User: I have a nanobody modelled against an HPt (histidine-containing phosphotransfer) domain protein from Rhodobacterales. How does it sit?

Target: MEDDQIDRGALRKLLALLGNDPAELEDLLSDYYQDAPDLAQRIVDSAARGDVEALRIASHSLKSNARDFGALRLSDLCADLEKECRAGSPRDPQQAAQAIRLAEETARQALSEIEISGLSAESGD

Starting nanobody: QVKLQQSGGGLVQPGGSLRLSCAASESGISILLGGWYRQAPGNQRELVATIGASLKTNYADSVKGRFTISRDNAKNTVYLQMNNLEPGDTAVYYCNLVIKGPDIPIGEYWGQGTQVTVSS

In silico complex, binder last:
Amino acid sequence: MEDDQIDRGALRKLLALLGNDPAELEDLLSDYYQDAPDLAQRIVDSAARGDVEALRIASHSLKSNARDFGALRLSDLCADLEKECRAGSPRDPQQAAQAIRLAEETARQALSEIEISGLSAESGD
Amino acid sequence: QVKLQQSGGGLVQPGGSLRLSCAASESGISILLGGWYRQAPGNQRELVATIGASLKTNYADSVKGRFTISRDNAKNTVYLQMNNLEPGDTAVYYCNLVIKGPDIPIGEYWGQGTQVTVSS
């Protein structure tokens, strides 16, 4: 629950990379809001049918997207599942997929509550 | 992994034109922000132009009306068309791309630099 917090430092880094233009960060977040639920659904579907390679690929992609936006718990869950898939035998892929689905919903809600205009005012943290 | 390759540049007379190119090596990426910077010897690197994914552009006052930044997303390439060049445009030009991909963390990349010399 505390681990569901968004790393605001990651968002401040993205804002700076985008020339400190809030509209560009908002566009980038809009892409994430469309992509992340689809990736989470692919993880659920791949886990249900036992497709370890599809599961690995989708977990890798959501791990990277989540990390970029500071959704660290979601990224860690995806990294763990990806690692198990690389080893060829995920232990409980359906349970892991459900945890990821819930973490994605939570991270998406947390991201939507962050006011982009307030990111620079949180200097030092 | 991602490498930027600049091309173009060279020696030109005042009033001439040059076109700089900056291509990213990876497929399946998106350029979130493209930019050109320049640095003359002994000076700080300065912003010349930027172009966002929305195609919003910004230019330094010293180049407005003479330089045009553009992008070709199919080629993962950003361009700088430089017209009516002046000796004060002499510098090494660097491209800077902010890049996103499904398997590539969002990050900033710099090209190797391209010399532009406008002879007096």

Advisor: It lies against a mostly helical surface. Numbering sequentially rather than by an antibody scheme, its Leu32, Leu33, Val98 and Ile106 cover the target's Leu14, Leu17, Leu18 and Leu28. Its Ser54, Lys56 and Lys100 pair with the target's Glu24, Asp21 and Asp31, respectively. All structures and outcomes here are computed, not measured.

User: Would V98L with K100G, in CDR3, disrupt binding? Val98 rests on the target's Leu17, while Lys100 meets Leu28 and Asp31.

Advisor: Yes, predicted binding is badly disrupted, and no reliable pose emerges. Glycine gives up a salt bridge and leucine adds bulk, but their effects can't be separated.

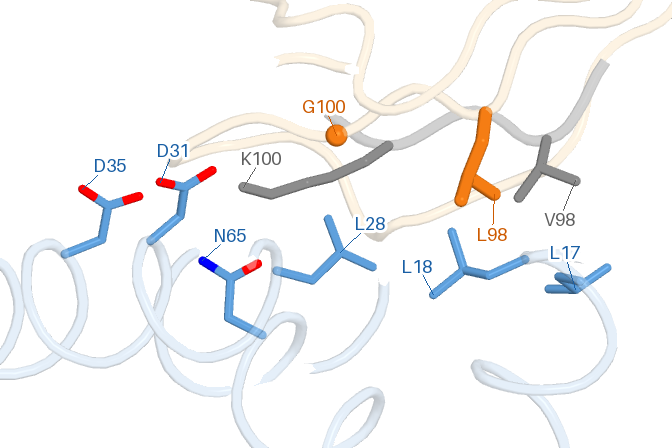
V98L and K100G near the target's Leu17, Leu28 and Asp31, with old side chains gray, new ones orange and target residues blue. In every panel, a dashed line is a polar contact in that particular model; the discussion ignores those that don't recur across predictions.

User: Does I106F compromise binding? Ile106 contacts the target's Leu14, Leu28 and Asp68, with a backbone hydrogen bond to the last.

Advisor: Yes, severely, by prediction. The model cannot place this design confidently. Phenylalanine is also hydrophobic, so its larger, flat ring is probably the problem.

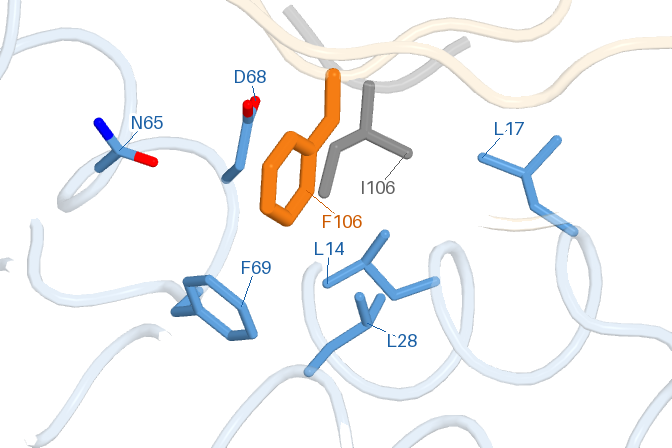
I106F beside the target's Leu14, Leu28 and Asp68.

User: What's the verdict on I106Y with S54K? In CDR2, Ser54 hydrogen-bonds to the target's Glu24.

Advisor: Looser, as modelled. Lys54 pairs with the target's Asp31, which Lys100 releases. Tyr106 reaches the target's Leu17 but loses Leu28 and the backbone bond to Asp68. That suggests another poor fit for a ring, though either mutation could contribute.

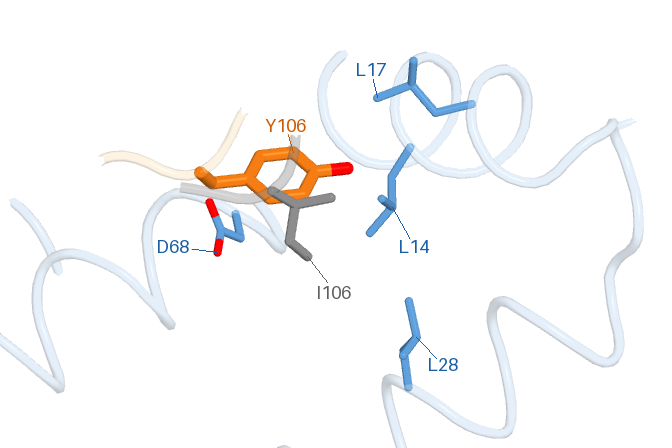
I106Y among the target's Leu14, Leu17, Leu28 and Asp68.

User: Tighter or looser after L33R with I104Y? Leu33, in CDR1, sits on the target's Leu18, and Ile104 grazes Asp68.

Advisor: Tighter, the prediction says, so this becomes the parent sequence. Arg33 keeps the target's Leu18 and adds Gly19, while Tyr104 just brushes Ser64. Arginine's long stem may preserve packing while its charge suits an acidic surface, but neither mutation is isolated. The gain comes despite lost contacts, including Lys100's salt bridge.

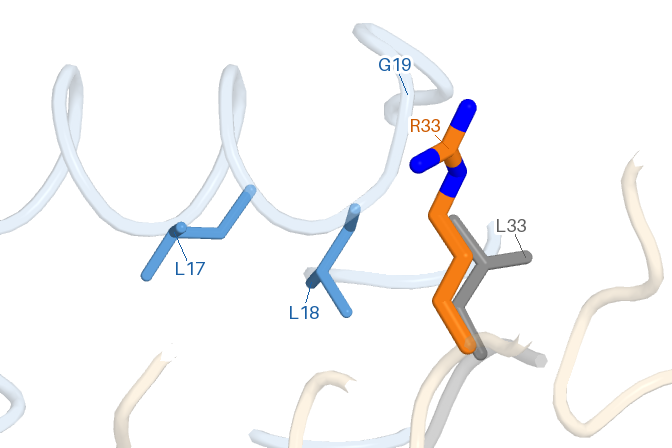
L33R by the target's Leu18 and Gly19.

User: Would D103S with Y104D disrupt binding? Asp103 lies against the target's His60 and bonds to it through the backbone, and Tyr104 has only that light touch.

Advisor: No, modelled binding looks undisturbed, and the parent sequence stays. Ser103 keeps the target's His60 and adds hydrogen bonds to Ser61 and Ser64, while Asp104 makes little contact. Extra hydrogen bonds may gain little when water can supply them too.

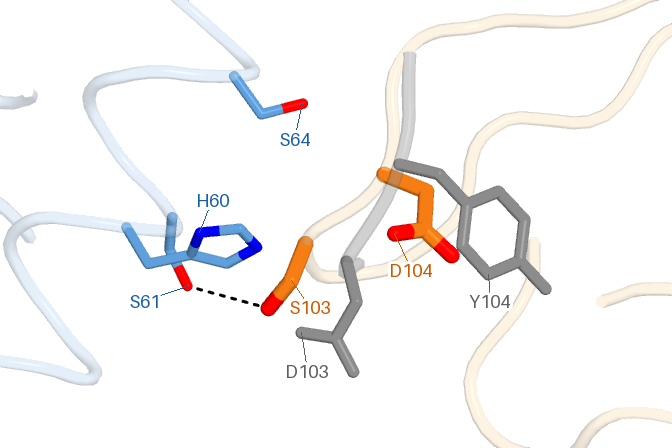
D103S and Y104D near the target's His60, Ser61 and Ser64.

User: Does L32V with R33Y compromise binding? Leu32 spans the target's Leu18 and Leu28, and Arg33 covers Leu18 and Gly19.

Advisor: No, it is predicted to match the parent sequence, which is retained. The shorter Val32 loses the target's Leu18, while Tyr33 keeps arginine's partners and adds Glu24. Loss and gain may cancel, and a positive charge at 33 seems optional.

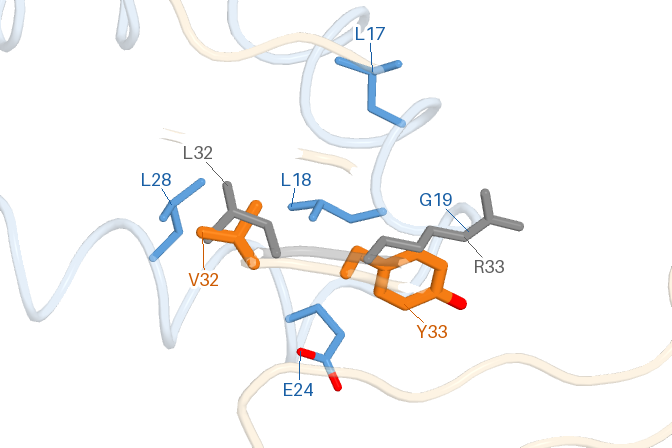
L32V and R33Y by the target's Leu18, Gly19, Glu24 and Leu28.

User: Your verdict on A53P? Ala53, in CDR2, skims the target's Glu24.

Advisor: Looser, in the prediction. Pro53 makes fuller contact with that glutamate, so contacts don't explain the drop. Proline may constrain the loop unfavorably.

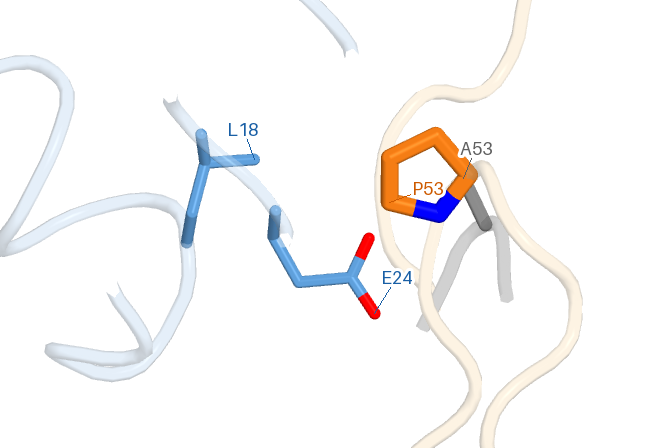
A53P next to the target's Leu18 and Glu24.

User: Tighter or looser after R33W with I106K? Arg33 still covers the target's Leu18 and Gly19, and Ile106 now holds Leu14 and Asp68.

Advisor: Far looser by prediction, with no dependable pose. Lysine brings a charge up against the target's leucines, a plausible cost, though the bulky tryptophan may share the blame.

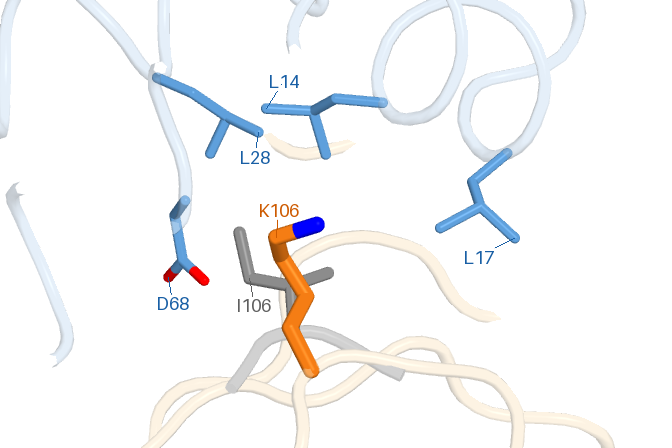
I106K near the target's Leu14, Leu17 and Asp68.

User: Would I106N alone, replacing the same isoleucine, disrupt binding?

Advisor: Yes, computed binding falls sharply, and the pose is uncertain. Asparagine is close in size but polar, so this spot seems to need hydrophobicity as well as shape.

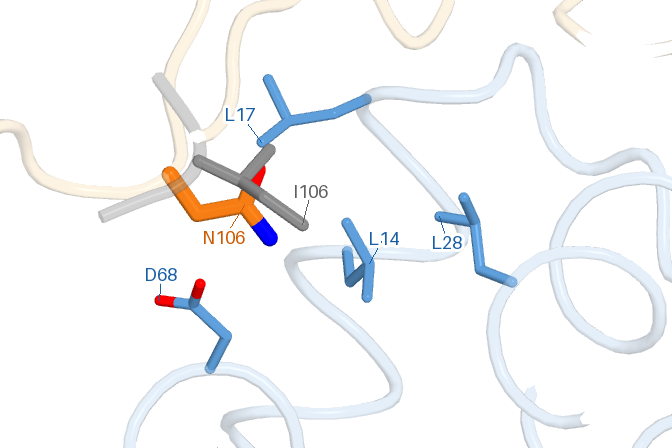
I106N near the target's Leu14, Leu28 and Asp68.

User: Does D103N compromise binding? Asp103's partner is still the target's His60.

Advisor: No, the two are expected to bind alike, so Asp103 stays. Asparagine keeps both the packing and the backbone bond, suggesting that the negative charge matters little.

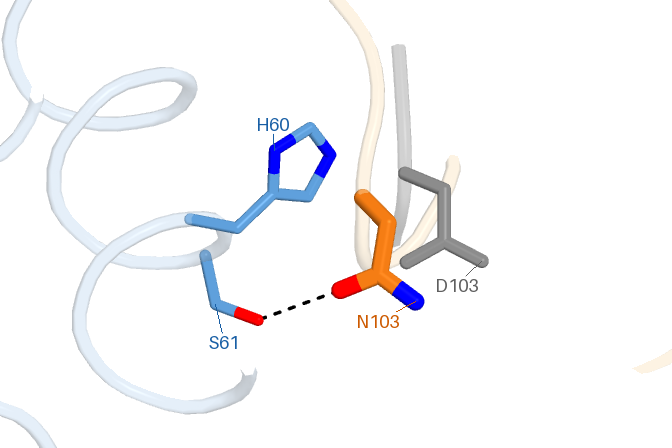
D103N beside the target's His60 and Ser61.

User: And the verdict on Y104K with I106M? Tyr104 brushes the target's Ser64, and Ile106 holds Leu14 and Asp68.

Advisor: Much looser, as computed. Lys104 remains peripheral. Met106 adds the target's Leu28 and Phe69 but loses the backbone bond to Asp68, and the binder's Leu32 and Asp103 each lose packing. Isoleucine's branched shape may brace the loop better, although the lysine could also matter.

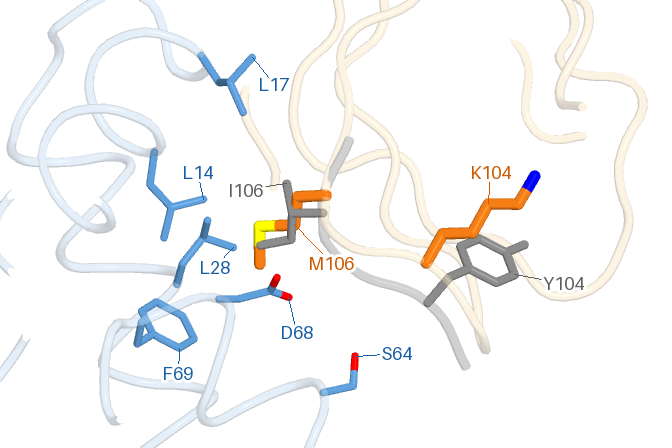
Y104K and I106M with the target's Leu14, Ser64, Asp68 and Phe69.

User: Tighter or looser after S30K? Ser30, in CDR1, has no consistent target contact.

Advisor: Tighter, by prediction, and Lys30 joins the parent sequence. It forms a salt bridge with the target's Asp31, probably helping because it adds a charge pair without sacrificing an existing contact.

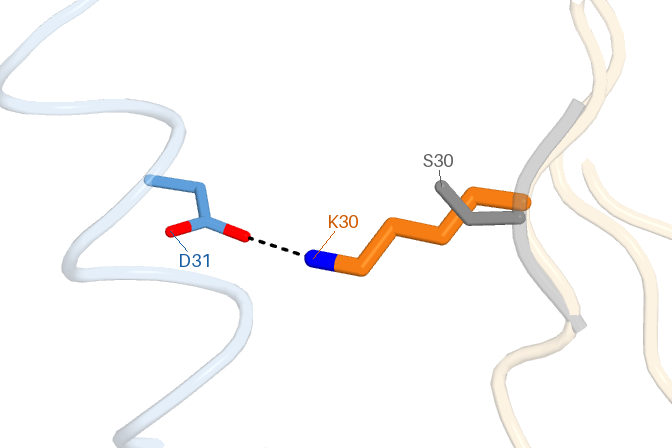
S30K and the target's Asp31.

User: Would L32F with R33Q disrupt binding? The old pair covers the target's Leu18, Gly19 and Leu28.

Advisor: Yes, heavily, in the model. Phe32 trades the target's Leu18 for Asp31, and Gln33 loses Gly19. The binder's Ser54 also switches from the target's Glu24 to Asp27. The ring may push the binder out of position, but glutamine's role can't be excluded.

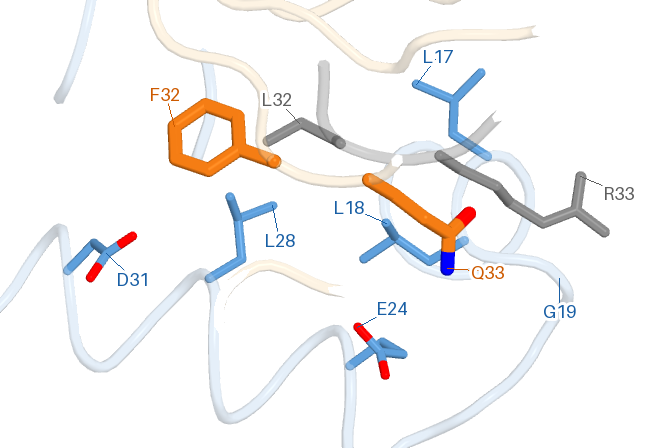
L32F and R33Q among the target's Leu18, Gly19, Leu28 and Asp31.

User: Does G52S with P105S compromise binding? Gly52, in CDR2, is marginally in touch with the target's Glu24, as Pro105 is with Asp68.

Advisor: No, it's a predicted improvement, and both mutations carry forward. Ser52 rests against the target's Glu24 and hydrogen-bonds to it, while Ser105 makes little contact. Lys100 now pairs with the target's Asp35, and Tyr104 settles onto Asp35 and Leu39. The new hydroxyl at 52, a CDR3 freed from proline, or both could be responsible.

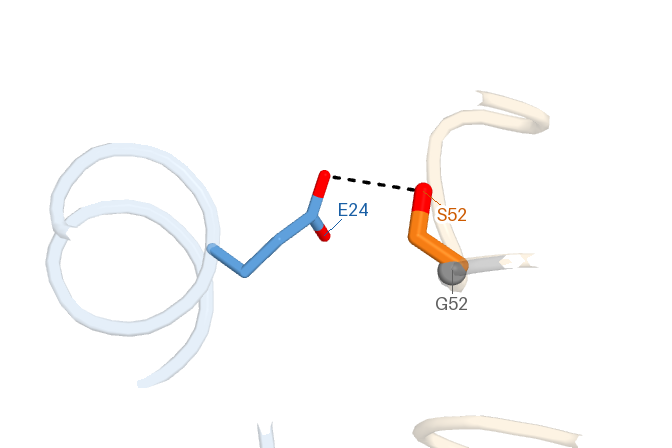
G52S beside the target's Glu24.

User: What's the verdict on R33K with D103Y? Arg33 covers the target's Leu18 and Gly19, and Asp103 hydrogen-bonds to His60.

Advisor: Looser, according to the model. Lys33 loses the target's Gly19. Tyr103 keeps His60 and adds Ile57, but the binder's Lys100 and Tyr104 lose their new contacts. The ring may displace CDR3, though the shorter reach at 33 could count too.

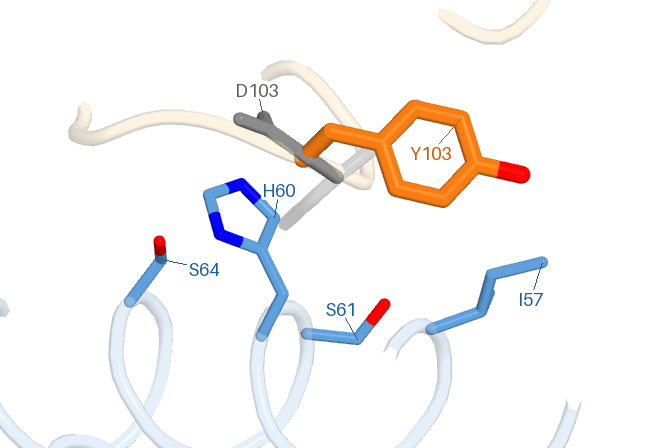
D103Y near the target's Ile57 and His60.

User: Which design is best overall?

Advisor: The one combining S30K, L33R, G52S, I104Y and P105S. Its modelled interface is confident, and its predicted binding is far better than the starting design's.

Final nanobody: QVKLQQSGGGLVQPGGSLRLSCAASESGIKILRGGWYRQAPGNQRELVATISASLKTNYADSVKGRFTISRDNAKNTVYLQMNNLEPGDTAVYYCNLVIKGPDYSIGEYWGQGTQVTVSS

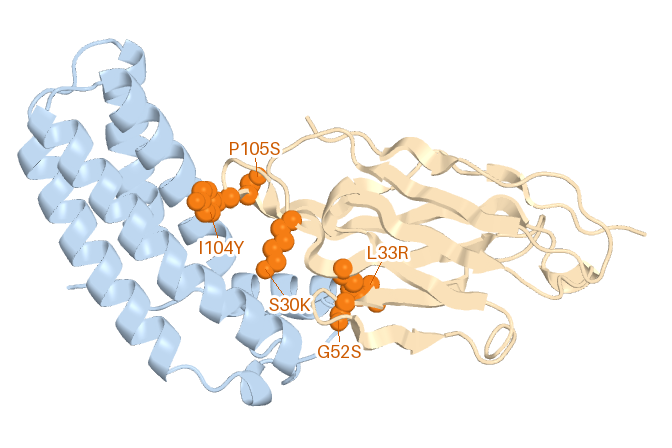
The whole final complex, with the target pale blue, the binder pale orange and side chains that differ from the start as orange spheres.

User: So what does this target want from a binder?

Advisor: The predictions favor aliphatic side chains on its leucines. Ile106, against the target's Leu14 and Asp68, looks especially important, since every design replacing it fares worse. Leu32 and Val98 cover the target's Leu28 and Leu17, and arginine at 33, or tyrosine alongside Val32, reaches Leu18 and Gly19.

Around that patch, they favor partners for the target's acids: Lys56 for Asp21, Ser52 and Ser54 for Glu24, Lys30 for Asp31 and Lys100 for Asp35. A small polar residue at 103 suits the target's His60, and Tyr104 can lie against Leu39.

They argue against aromatic or polar residues at 106 and proline at 53, and less certainly against large rings at 32 or 103.